The binder covered a patch of the DUF1579 domain-containing protein from a Gammaproteobacteria bacterium, where loops and short stretches of strand placed hydrophobic side chains beside several acidic ones. All structures and binding effects described here came from computational prediction, and none was measured at the bench.

Target sequence: MHKTPLLLLATLVLILSSQSCADSSSSLPSSSDGGEETIGDVGMGVIAQQSAGFDIMKKMVGNWEGELTQFTGNVINISSEFRMISGGNTISEKLVEDGVEMLTTYTDYDGELIVKHYCALGTEPVFKVQSVTDNSLSIVVDEAESGYNPEKDNYVNSMTWTINDSDPNQMTVGSTVYMDGELQSQRSIVKRVN

Starting antibody Fv: VH: QVQLQETGGGLVQPGASMKLSCKASGFTFRYYRTYWVRQRPGQGLEWVAWIYPGINLMDYNDKVKGRATITRDTSSNTAYLQMSSLTSEDTAVYYCARKKGGIDYWGQGTTVTVSS VL: DIVLTQTPLTLPVSPGQRATISCRASQSLLNGKYNSLQWYQQKPGQPPKLLVYWATKLQSGVPARFSGSGSGTDFTLTIHPVEPEDFATYFCQQSLGSKPTFGGGTKLEIK

Numbering is sequential along each chain, with no antibody scheme applied. Binder residues are labelled heavy-chain or light-chain, and all others belong to the target.

In the starting design, the first reference, heavy-chain CDR-H2 lay across target Gln70 to Asn74, Ala120 and Leu121. Heavy-chain Arg33 formed a salt bridge with Asp180, while the light-chain loops met Glu151, Gly181 and Glu182 and reached Phe71 and Thr72.

The first variant changed heavy-chain Leu57 to Phe in CDR-H2 and light-chain Tyr34 to Ser in CDR-L1, and predicted binding was reduced. The phenylalanine added target Thr72 and Met179 to the leucine's contacts with Gln70 and Phe71. The serine, however, only grazed Glu151, giving up the tyrosine's hydrogen bond there and its packing against Pro150, Glu151 and Gly181. That loss may have outweighed the gain.

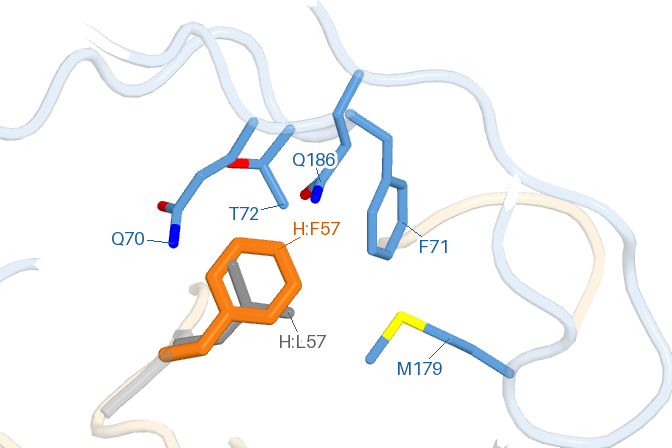
Heavy-chain Leu57 to Phe near target Gln70, Phe71, Thr72 and Met179, with the old side chain gray, the new one orange and target residues blue. Dashes in these pictures mark polar contacts in a single prediction; only those that persist from model to model count as bonds in the text.

With heavy-chain Gly54 to Ile in CDR-H2 and light-chain Tyr34 to His, predicted binding was essentially unchanged. The isoleucine only brushed target Leu121, and the histidine only brushed Gly181. The pose shifted, bringing heavy-chain Leu57 onto Thr72 but breaking the hydrogen bond from heavy-chain Asn56 to Asp98. The contacts did not explain why these losses cost so little.

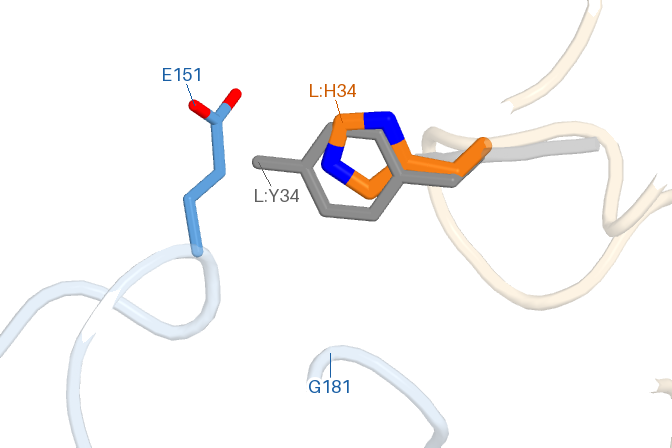
Light-chain Tyr34 to His near target Glu151 and Gly181, with the old binder superposed on the new pose.

Heavy-chain Gly54 to Arg with light-chain Tyr34 to Ile gave higher predicted affinity. Where glycine had hardly reached the target, arginine packed against Leu121 and hydrogen-bonded to the backbone of Ala120 and Leu121, as its long, donor-rich side chain allows. The isoleucine retained packing on Gly181. These contacts apparently made up for losing the tyrosine's other interactions, the Asp98 hydrogen bond and heavy-chain Tyr31's packing on Leu121 and Gly122. This variant became the reference.

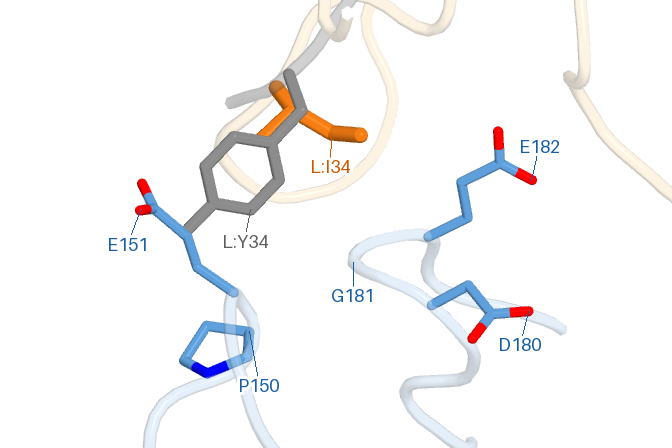
Light-chain Tyr34 to Ile near target Pro150, Glu151, Gly181 and Glu182.

Computed binding went down sharply for heavy-chain Leu57 to Arg with light-chain Ser95 to Lys in CDR-L3. The variant could not be placed reliably, so its new contacts were unknown. The leucine had rested on target Gln70, Phe71 and Thr72, and the serine had hydrogen-bonded to Glu182. Long, charged side chains may have fitted poorly in either spot.

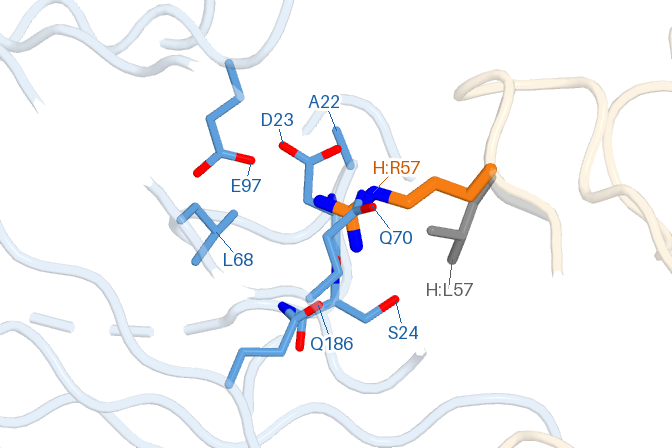
Heavy-chain Leu57 to Arg near target Leu68, Gln70 and Glu97, superposed on the earlier pose.

The variant carrying heavy-chain Arg33 to Thr in CDR-H1 and heavy-chain Lys99 to Arg in CDR-H3 was expected to be a much weaker binder. Both original residues had formed salt bridges with target Asp180 in the reference. No dependable pose emerged, but a short, neutral threonine could not have replaced such an ion pair.

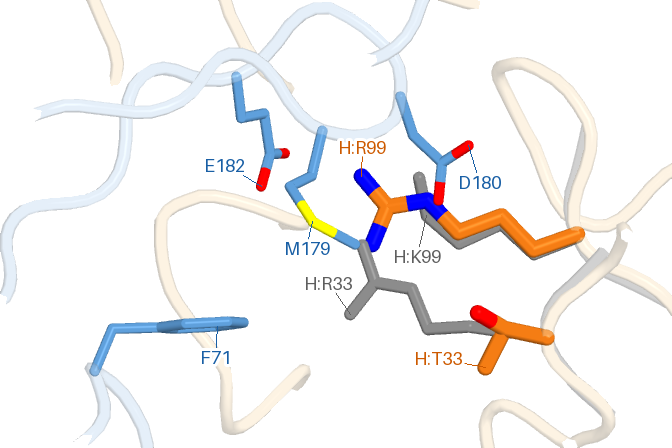
Heavy-chain Arg33 to Thr and Lys99 to Arg near target Asp180 and Glu182, superposed on the earlier pose.

Two CDR-H2 substitutions, heavy-chain Ile55 to Asp and Asp59 to Gln, made predicted binding far weaker. The original side chains had packed on target Ala120 and Thr72, respectively, and the new complex was too uncertain to read. Burying a carboxylate against alanine would plausibly be costly, though the glutamine may also have contributed.

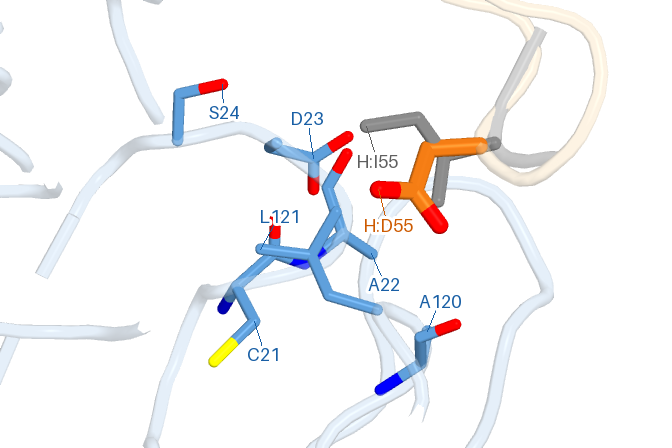
Heavy-chain Ile55 to Asp near target Ala120 and Leu121, superposed on the earlier pose.

For heavy-chain Leu57 to Arg paired with light-chain Ser98 to Tyr in CDR-L3, predicted affinity was much lower, with no trustworthy pose. Both original residues had lain against target Phe71 and Thr72. The arginine had now appeared in two large declines, which cast suspicion on it, although tyrosine could also have crowded the space that serine occupied.

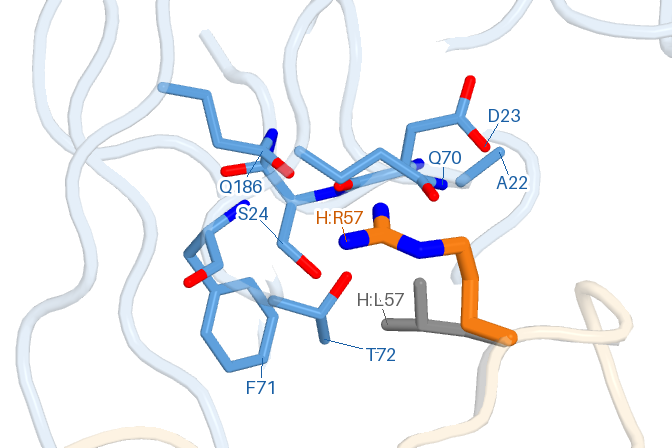
Heavy-chain Leu57 to Arg near target Gln70, Phe71 and Thr72, superposed on the earlier pose.

Light-chain Ser36 to Thr in CDR-L1 with light-chain Trp54 to Leu in CDR-L2 greatly reduced predicted binding and left the binder's placement unresolved. The serine had hydrogen-bonded to target Glu182, and the tryptophan had covered Glu151 and Gly181. Leucine probably could not match that broad ring, and threonine's extra methyl might have disturbed the hydrogen bond.

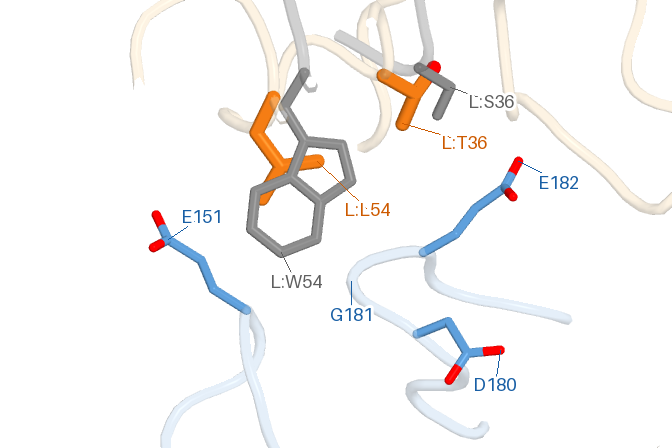
Light-chain Trp54 to Leu and Ser36 to Thr near target Glu151, Asp180, Gly181 and Glu182.

When heavy-chain Asp59 to Glu was combined with light-chain Gly32 to Val in CDR-L1, computed binding went down steeply. The aspartate had packed on target Thr72, while the glycine had only skimmed Tyr178 and Leu183. Without a reliable pose the cause stayed open, but both attempts to lengthen the aspartate had accompanied large drops, and valine may have strained a loop shaped around glycine.

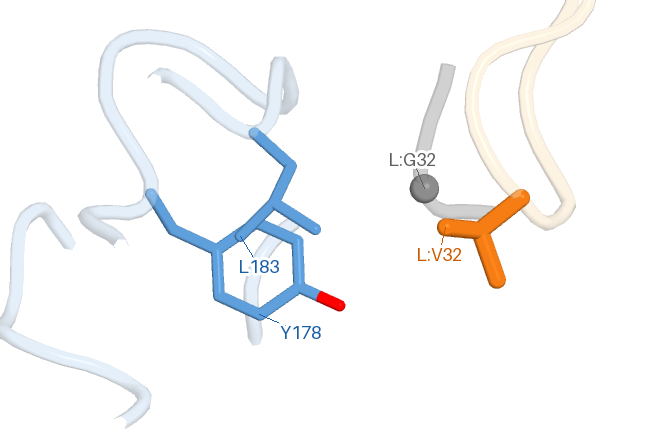
Light-chain Gly32 to Val near target Tyr178 and Leu183, superposed on the earlier pose.

Predicted binding was improved by heavy-chain Met58 to Leu in CDR-H2 together with heavy-chain Lys99 to Arg. The leucine kept the backbone hydrogen bond to target Asn74. The arginine traded lysine's salt bridge with Asp180 for one with Glu182 while still packing on Asp180, and light-chain Ile34 gained contact with Glu182. Since arginine was acceptable here, its earlier partner, heavy-chain Arg33 to Thr, looked the likelier cause of that decline. Both new substitutions were carried forward.

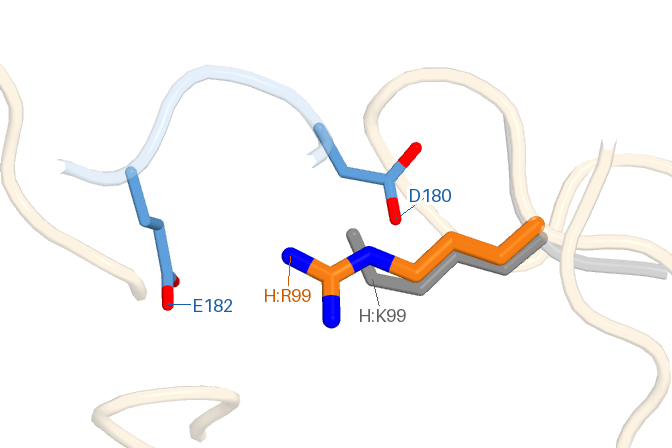
Heavy-chain Lys99 to Arg near target Asp180 and Glu182.

Light-chain Asn31 to Trp in CDR-L1 with light-chain Gly97 to Tyr in CDR-L3 lowered predicted affinity. The tryptophan preserved asparagine's packing and backbone hydrogen bond at target Leu183, but both it and light-chain Ile34 lost their packing on Glu182. The tyrosine, like the glycine before it, made only glancing contact. The added bulk seemed to buy nothing.

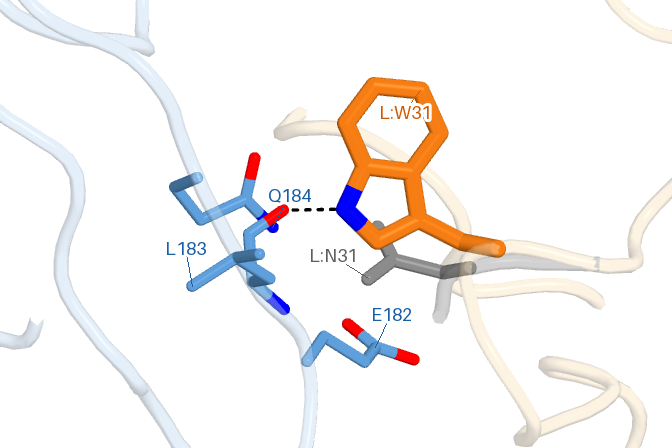
Light-chain Asn31 to Trp near target Glu182, Leu183 and Gln184.

With heavy-chain Arg33 to Leu and heavy-chain Leu58 to Ala, predicted binding was much weaker and no convincing pose was found. Alanine could in principle have kept the backbone bond to target Asn74, whereas leucine could not supply a salt bridge to Asp180. This second loss of the arginine strengthened the inference that its charge mattered.

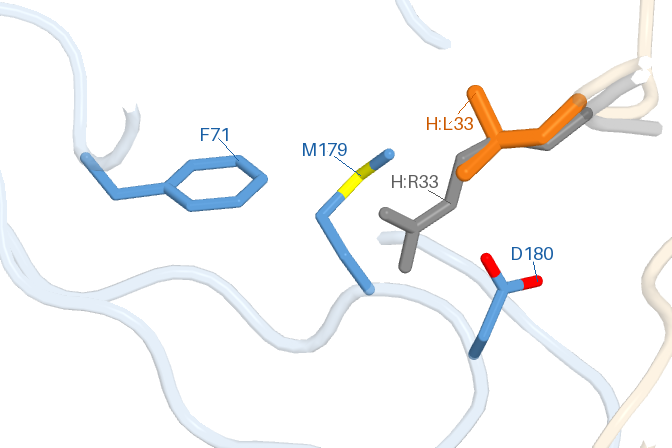
Heavy-chain Arg33 to Leu near target Phe71, Met179 and Asp180, superposed on the earlier pose.

The variant with heavy-chain Tyr31 to Asp in CDR-H1 and light-chain Leu96 to His in CDR-L3 was expected to be a stronger binder. Aspartate, like the tyrosine, scarcely reached target Asn154. Histidine turned leucine's marginal contact with Glu182 into a hydrogen bond, a natural pairing for a carboxylate. Yet Glu182 lost its salt bridge to heavy-chain Arg99 and its hydrogen bond to light-chain Ser95, so the contacts explained the gain only partly. This became the reference.

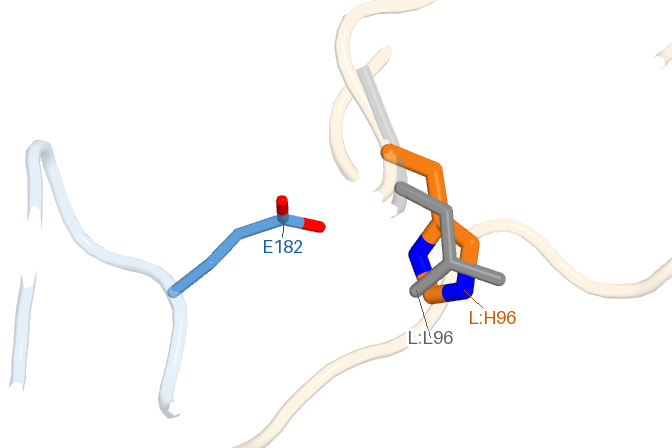
Light-chain Leu96 to His near target Glu182.

Computed binding went down with heavy-chain Tyr52 to His and Leu58 to Ile, both in CDR-H2. The isoleucine maintained the backbone bond to target Asn74. The smaller histidine still touched Met179 but lost tyrosine's packing on Leu121 and hydrogen bond to Asn154, the more likely source of the decline.

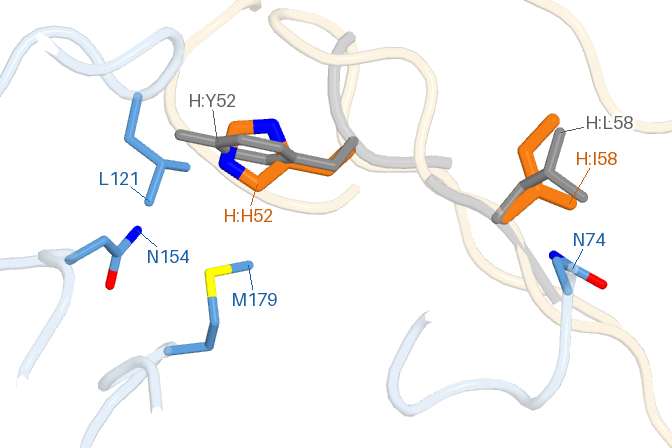
Heavy-chain Tyr52 to His and Leu58 to Ile near target Asn74, Leu121, Asn154 and Met179.

Heavy-chain Arg99 to Lys with light-chain Asn31 to Trp gave weaker predicted binding. Lysine formed a salt bridge with target Asp180 where arginine had only packed, and tryptophan kept asparagine's contacts with Glu182 and Leu183. The contacts offered no explanation, though this tryptophan had now accompanied two declines.

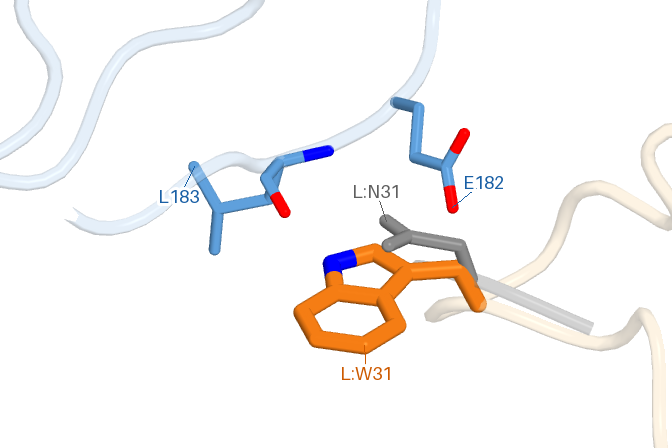
Light-chain Asn31 to Trp near target Glu182 and Leu183.

The best design overall carried heavy-chain Tyr31 to Asp, Gly54 to Arg, Met58 to Leu and Lys99 to Arg, with light-chain Tyr34 to Ile and Leu96 to His. Its predicted binding was far stronger than that of the start, and its interface was modelled with confidence.

Final design: VH: QVQLQETGGGLVQPGASMKLSCKASGFTFRDYRTYWVRQRPGQGLEWVAWIYPRINLLDYNDKVKGRATITRDTSSNTAYLQMSSLTSEDTAVYYCARRKGGIDYWGQGTTVTVSS VL: DIVLTQTPLTLPVSPGQRATISCRASQSLLNGKINSLQWYQQKPGQPPKLLVYWATKLQSGVPARFSGSGSGTDFTLTIHPVEPEDFATYFCQQSHGSKPTFGGGTKLEIK

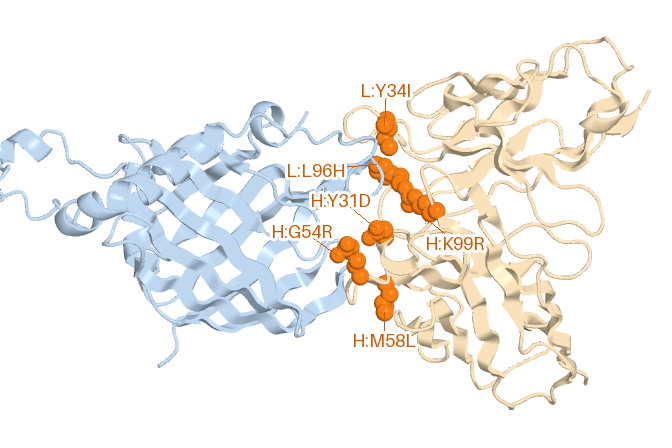
The final complex, with the target pale blue, the binder pale orange and side chains that differ from the start as orange spheres.

Because substitutions came in pairs, individual credit remained an inference. On the target's acidic side, the predictions favored positive charge and hydrogen-bond donors: heavy-chain Arg33 and Arg99 at Asp180, light-chain Lys57 at Glu151, and light-chain Ser36 and His96 at Glu182. They also favored light-chain Trp54 and Ile34 covering Gly181, and the compact light-chain Asn31 beside Leu183.

Around target Phe71 and Thr72, the favored design kept heavy-chain Trp50, Leu57 and Asp59 with the small light-chain Ser98. Ala120 and Leu121 were met by hydrophobic heavy-chain Ile55, aromatic Tyr52 and the long Arg54. The predictions argued against removing heavy-chain Arg33, putting charge at heavy-chain positions 55 or 57, lengthening heavy-chain Asp59, shrinking heavy-chain Tyr52 or light-chain Trp54, and adding bulk at light-chain position 31.